Side-chain swaps in a minibinder against Cmr5

The binder covers a mostly helical surface of bacterial Cmr5, a protein of the CRISPR type III-B/RAMP module, where nonpolar side chains lie among polar and charged ones. The binder itself has 64 residues and two helices.

Target sequence: MRGANIHLKNSLDKISEKTNPDYRNSIKESISAVECVAKKISDNKNDSLGGALDKIKGKTKIHPALERGFKQIYGYTSDSDGIRHALEAETNCDFEDAKFMLVSCSAFINYLVSKANKANIILDK

Starting binder: MKDYKDMTDEEILEDFREFKKDSAEDFDEKVSDHDIDDGLKEELKEEMNDFLDDMEDSLKKELQ

Structure prediction before any mutation:
Amino acid sequence: MRGANIHLKNSLDKISEKTNPDYRNSIKESISAVECVAKKISDNKNDSLGGALDKIKGKTKIHPALERGFKQIYGYTSDSDGIRHALEAETNCDFEDAKFMLVSCSAFINYLVSKANKANIILDK
Amino acid sequence: MKDYKDMTDEEILEDFREFKKDSAEDFDEKVSDHDIDDGLKEELKEEMNDFLDDMEDSLKKELQ
Repeated sequence: MRGANIHLKNSLDKISEKTNPDYRNSIKESISAVECVAKKISDNKNDSLGGALDKIKGKTKIHPALERGFKQIYGYTSDSDGIRHALEAETNCDFEDAKFMLVSCSAFINYLVSKANKANIILDK
Repeated sequence: MKDYKDMTDEEILEDFREFKKDSAEDFDEKVSDHDIDDGLKEELKEEMNDFLDDMEDSLKKELQ
């Protein structure tokens, strides 16, 4: 999962810049990390997060309550125009937004990887 | 590996708690490897724990 880890590292770099932290691009990097994992799980570069969750759900057991929770947080990131598009139009991304997205995307990636491994979905060649 | 339909509600919740612990430890490592302010490290770690606790609470409600 080197691509996702690179994105997460970049997100942390951008939130922690001392002179000019870049919260907008930190959020974009966090979302990119999730998308990287999702596309590897679905084995389709054009699939959204929703497509990856559907594939995992068909191959392993994700509890519906957890699935709904994650979809509520990342629902419009499974739409390629979701949070990324909204962030491009918005000018008021702040530290709290970037912090939440870094944390929640990191946790979600760990969950997806864990469930994909239990379903014997190969994520890394 | 144990399928979800073979798990009791208690087993599902315990599986999530192990995920919580593993995720918090992994995040702590990633944050600790960065050269960043200690205050920021603690804020990020606290936010992760709060997020994971919120997810556990949501799971508990759905299991009832």

Every structure and binding effect here is inferred by computation, and none has been measured. Each candidate is made from, and compared with, the best design so far, called the baseline. Swaps are always in the binder.

1. Q: L44, in the binder's second helix, rests against target K99. Would L44->W hurt how the binder sticks? A: Yes, it is predicted to hurt. No reliable bound arrangement emerges, so the new contacts are unknown. Tryptophan may be too bulky for the space leucine fills. The starting design remains the baseline.

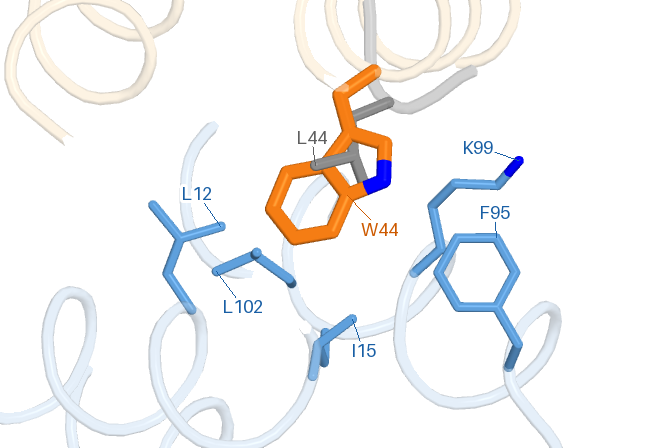
L44->W near target L12, I15, F95, K99 and L102, with the old side chain gray, the new one orange and target residues blue. Dashes in these pictures mark polar contacts in a single prediction; a bond that most other predictions lack is treated as absent in the text.

2. Q: L63, late in the second helix, only grazes target H63. Does L63->Y help or hurt? A: Neither, by prediction. The tyrosine lies against target H63 and hydrogen-bonds to it, but a bond at the rim may merely replace one with water. The swap is not kept.

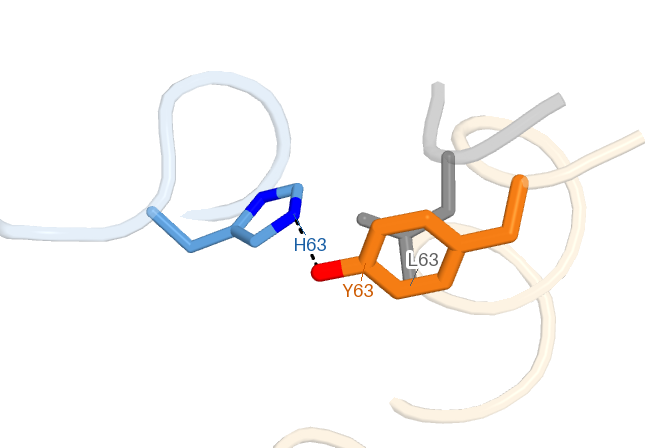
L63->Y beside target H63.

3. Q: S23, in the first helix, scarcely reaches target N110. If the S23->A variant were made, would it lose grip? A: No, its grip is expected to tighten. Alanine settles against N110, and binder Y4 gains contact and a hydrogen bond with target K115. Alanine favors a helix more than serine does, which may steady this stretch. This candidate becomes the baseline.

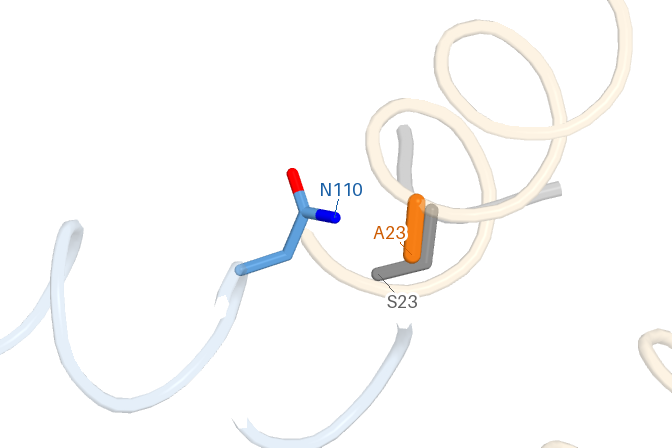
S23->A beside target N110.

4. Q: A23 sits against target N110, and L59, in the second helix, against target H63. Tighter or looser binding after A23->Y with L59->S? A: Far looser, as modelled, with no trustworthy placement of the binder. Tyrosine may crowd a close approach, and serine gives up a nonpolar contact, but the blame cannot be divided. Both swaps are dropped.

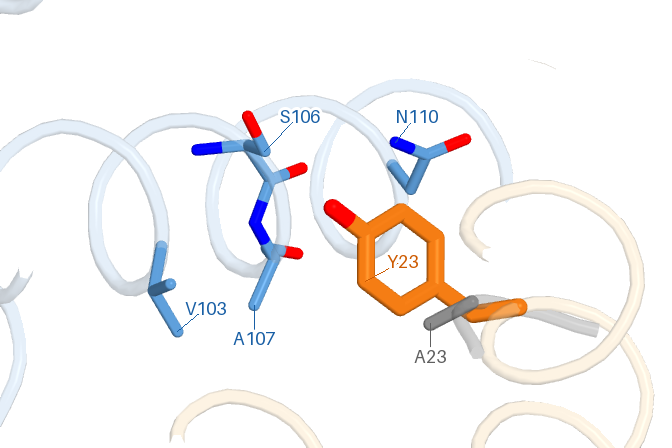
A23->Y near target V103, S106, A107 and N110.

5. Q: F51, in the second helix, nestles among target F70, I73, F100, V103, S104 and A107. Does F51->Y give better affinity than the baseline has? A: No, much poorer predicted affinity. The complex is too uncertain for contacts to be read. Burying a hydroxyl in this largely nonpolar patch may be costly, though any such cost could depend on the rest of the binder. F51 stays.

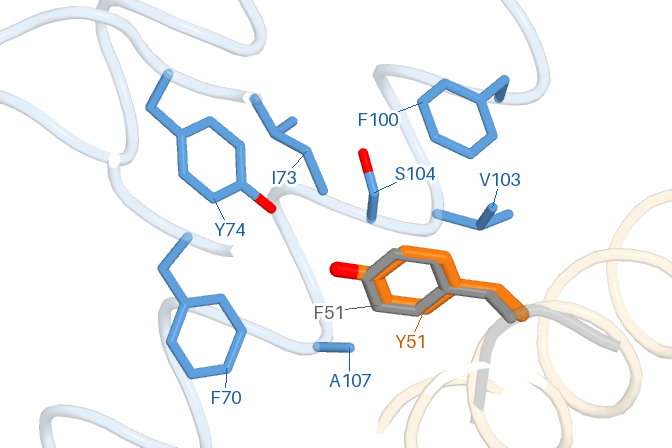
F51->Y among target F70, I73, Y74, F100, V103, S104 and A107.

6. Q: Y4, in the binder's opening loop, touches target K61 and K115 and hydrogen-bonds to the latter. Would Y4->E hurt binding? A: No, it is actually predicted to help. The glutamate finds no lasting partner, while binder F19 gains contact with target A107. A negative charge may suit the nearby target lysines, but direct contacts do not explain the gain. E4 enters the baseline.

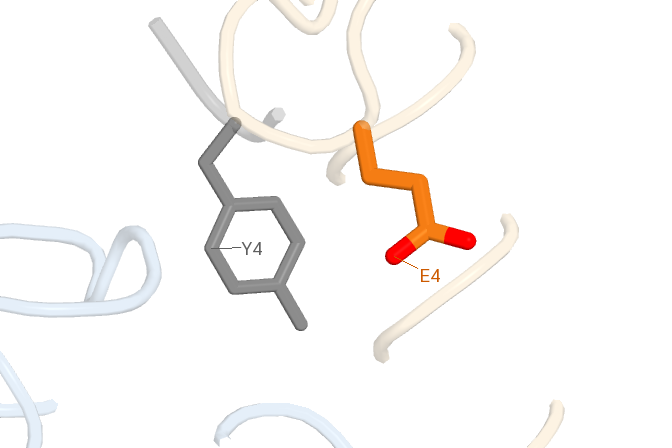
Y4->E, with the old binder laid onto the new pose and no target residue near enough to draw.

7. Q: H34, in the loop between the binder's helices, touches target K9 and L12 and hydrogen-bonds to D13, while binder F51 fills its nonpolar patch. Does H34->S with F51->Y help or hurt? A: Neither, in the prediction. Serine keeps only target L12, and tyrosine keeps F100, V103, S104 and A107 but loses F70 and I73. Tyrosine is thus tolerated here, unlike in candidate 5. Binder E4 or S34 might allow a different seating, though the contacts do not settle why. The baseline is unchanged.

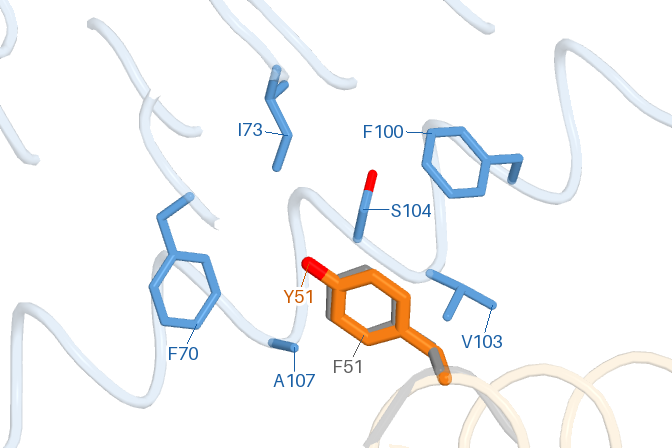
F51->Y among target F70, I73, F100, V103, S104 and A107.

8. Q: Binder H34 still meets target K9, L12 and D13, and binder F51 the patch around target F100. Would a variant with H34->N and F51->R lose grip? A: Yes, its modelled grip loosens. Asparagine touches only target L12, arginine only F100 and V103, and binder E43 stops packing against target K99. A charge in the nonpolar patch is a plausible cause, but neither swap is tested alone. Neither is kept.

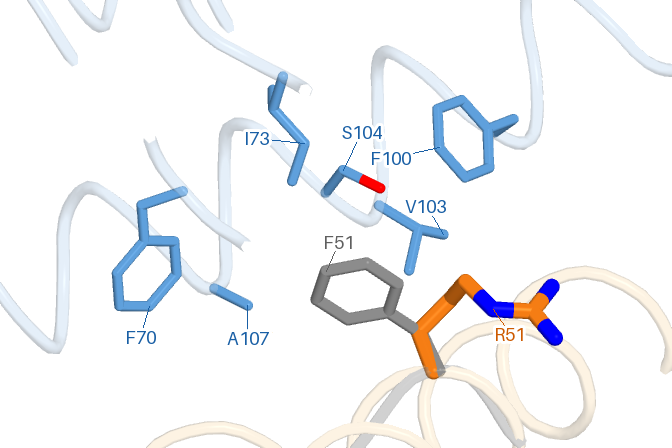
F51->R among target F70, I73, F100, V103, S104 and A107.

9. Q: M1, at the binder's tip, has no stable target contact, and F19, in the first helix, lies against target A107, N110 and Y111. Tighter or looser after M1->S with F19->Y? A: Tighter, by prediction. The tyrosine stays against N110 and Y111 and hydrogen-bonds to the backbone of A107, while the serine remains free. That bond is a reasonable explanation, although the pairing leaves the credit open. Both swaps join the baseline.

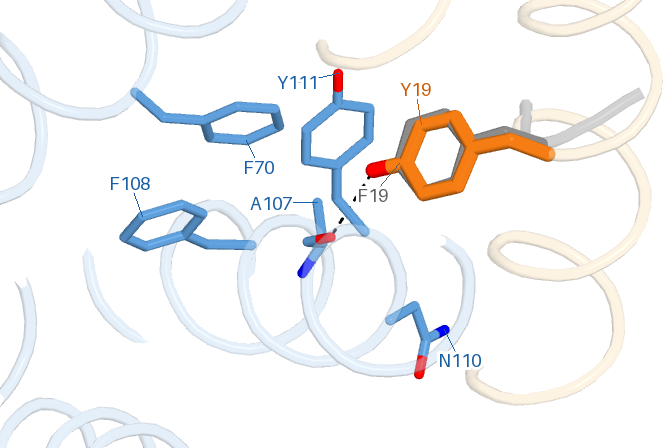
F19->Y near target F70, A107, F108, N110 and Y111.

10. Q: In the second helix, E43 touches target F95 and forms a salt bridge with K99, close to the like-charged E96. Binder L44 touches target K99 and L102. Does E43->K with L44->M improve on the baseline's affinity? A: No, computed affinity is poorer. Methionine keeps leucine's partners, but lysine holds nothing steadily, and binder F27 loses target L102. The missing salt bridge may outweigh any relief of repulsion, though methionine could contribute too. The pair is discarded.

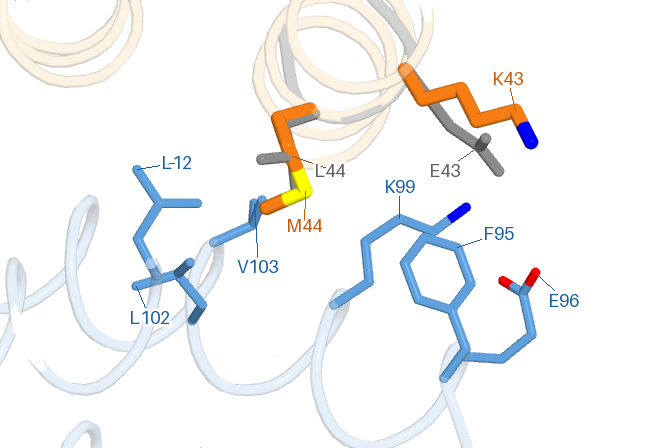
L44->M and E43->K near target L12, F95, E96, K99, L102 and V103.

11. Q: In the first helix, D15 forms salt bridges with target K115 and K118, and binder Y19 engages target A107, N110 and Y111. Would D15->L with Y19->N hurt binding? A: Yes, it is predicted to hurt badly. Leucine only brushes the lysines, and asparagine trades the ring's contacts for a hydrogen bond to target S114. Binder D22 gains a hydrogen bond to target N110, but binder M48 and F51 lose target S106 and F70, respectively. Losing charge pairing and aromatic packing together probably costs more than the new bonds repay. The baseline stands.

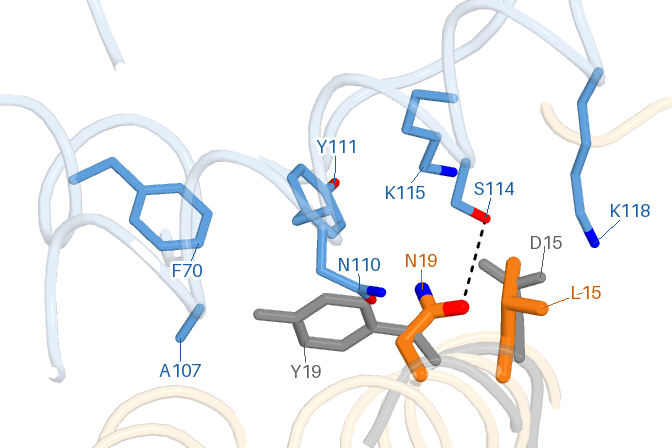
Y19->N and D15->L near target A107, N110, Y111, S114, K115 and K118.

12. Q: K30, in the first helix, leans on target L8. E62, in the second, touches target A65 and forms a salt bridge with R68. Does K30->R with E62->A help or hurt? A: Neither, as computed. Arginine keeps L8 and adds a hydrogen bond to target N5, while alanine loses the bridge and hardly reaches A65. Binder E4 also meets target T60. Gains and losses may cancel, or all may be small. Neither swap is kept.

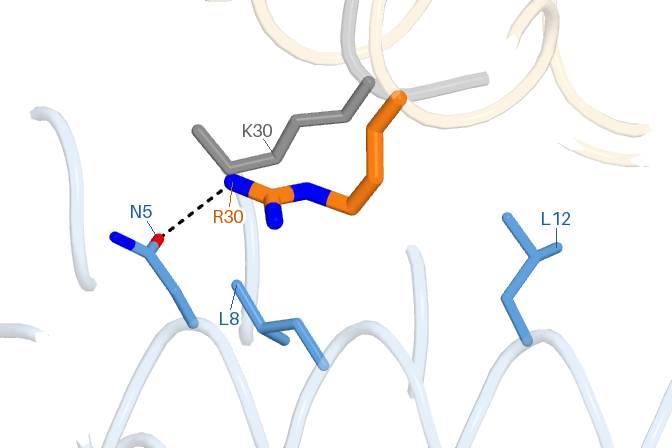
K30->R near target N5, L8 and L12.

13. Q: Binder E62 therefore still touches target A65 and pairs with R68. If the E62->K variant were made, would it lose grip? A: Yes, its grip is expected to loosen. Lysine keeps A65 but puts a positive charge beside R68, and binder E4 loses a salt bridge it has in the baseline with target K115. Since alanine is tolerated in candidate 12, repulsion may matter more than the missing bridge to R68. E62 stays.

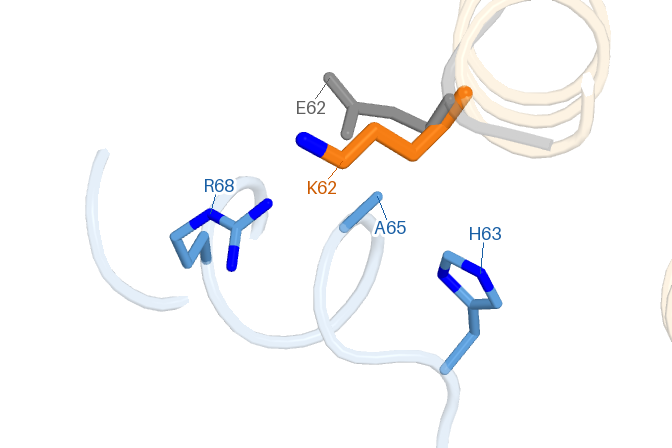
E62->K near target H63, A65 and R68.

14. Q: In the baseline, binder E4 now hydrogen-bonds to target T60 and forms salt bridges with K115 and K118. I36, in the binder's connecting loop, touches target S16. Tighter or looser after E4->Y with I36->M? A: Tighter, in the prediction. The restored tyrosine lies against target K61 and H63 and hydrogen-bonds to K115. Methionine keeps S16, and binder H34 loses target K9. Because the reverse swap helps in candidate 6, either methionine supplies the gain or the preference at position 4 shifts with the surrounding sequence. Both are carried forward.

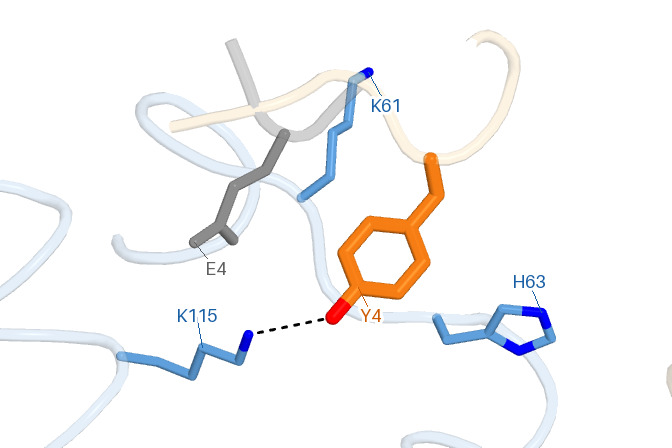
E4->Y near target K61, H63 and K115, with the old binder laid onto the new pose.

15. Q: Binder D15 pairs with target K115 and K118, and binder K30 rests on target L8. Does D15->E with K30->Q give better affinity than the baseline has? A: No, predicted affinity is about equal. Glutamate preserves the salt bridges, while glutamine only skims target L8 and L12. Charge seems to matter more than length at position 15. The baseline is retained.

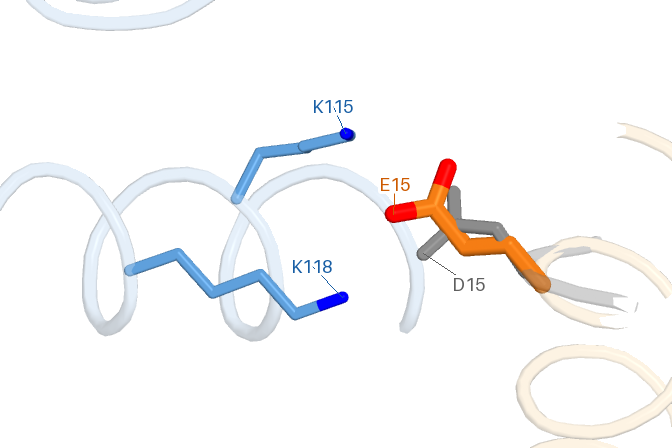
D15->E beside target K115 and K118.

16. Q: E25, in the first helix, makes no lasting contact with the target. Would E25->A hurt how the binder sticks? A: No, the prediction shows no real effect. Alanine has no steady partner either, so this position probably lies outside the interface. The swap is not adopted.

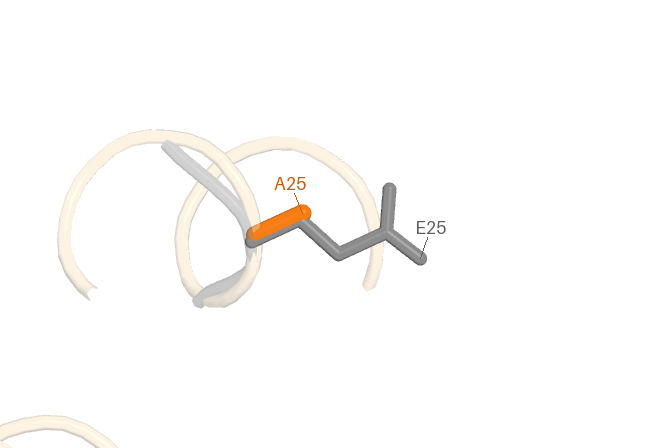
E25->A, with no target residue near enough to draw.

17. Q: M48, in the second helix, lies across target V103, S106 and A107. Does M48->W help or hurt? A: It hurts predicted binding greatly. Tryptophan reaches the same residues, while binder F27 loses target L102 and V103. The large, rigid ring may fit poorly where flexible methionine can adapt. M48 stays.

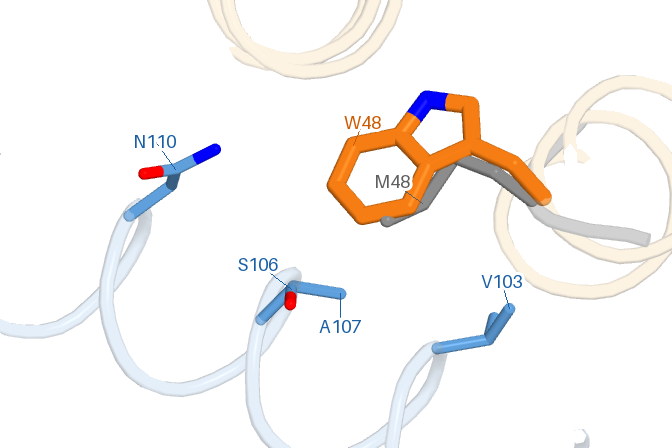
M48->W near target V103, S106, A107 and N110.

18. Q: With binder M48 again on target V103, S106 and A107, would an M48->F variant lose grip? A: No, its modelled grip stays about the same. Phenylalanine keeps those partners. Binder F27 again loses target L102 and V103, so that loss alone cannot explain the tryptophan result, and binder F51 loses target F100. In return, binder M7 and H34 touch target K61 and K9, respectively, and binder E18 forms a salt bridge with target K118. The smaller ring may be easier to accommodate, or these gains may compensate. The swap is not kept.

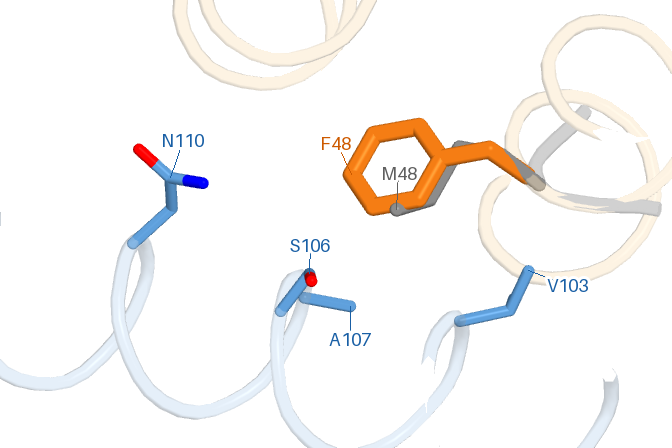
M48->F near target V103, S106, A107 and N110.

The best design overall is candidate 14, predicted to bind far better than the start, in a confidently modelled complex. It carries M1->S, F19->Y, S23->A and I36->M, with position 4 back to tyrosine.

Final binder: SKDYKDMTDEEILEDFREYKKDAAEDFDEKVSDHDMDDGLKEELKEEMNDFLDDMEDSLKKELQ

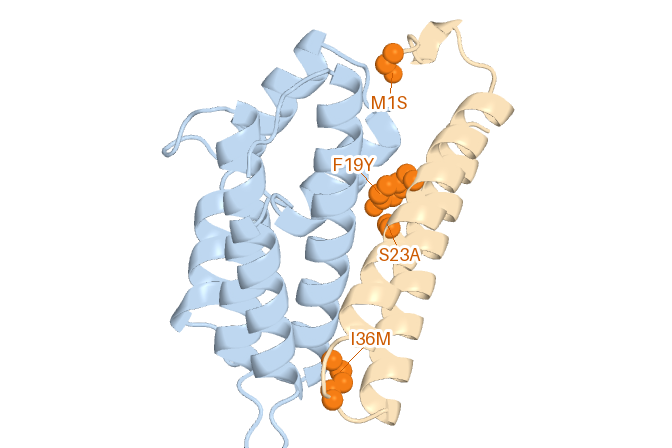
The whole final complex, with the target pale blue, the binder pale orange and side chains that differ from the start as orange spheres.

For this surface of Cmr5, the predictions favor a nonpolar center, with binder F27, M48 and F51 gathered around target V103. Phenylalanine is the most dependable choice at binder position 51, and methionine or phenylalanine serves at 48. Beside target N110, they favor a small alanine at 23 and an aromatic ring at 19, where tyrosine can also bond to the target backbone.

Around that center, they favor acidic side chains facing the target's positive ones: binder position 15 toward K115 and K118, 43 toward K99, and, less strictly, 62 toward R68. Position 4 accepts tyrosine or glutamate depending on context, and the swaps at 25 and 63 make little difference.

The predictions argue against tryptophan at 44 or 48 and lysine at 62. On the weaker evidence of paired swaps, they also discourage a positive charge at 43 or 51, a large ring at 23 together with serine at 59, and removing both the acid at 15 and the ring at 19.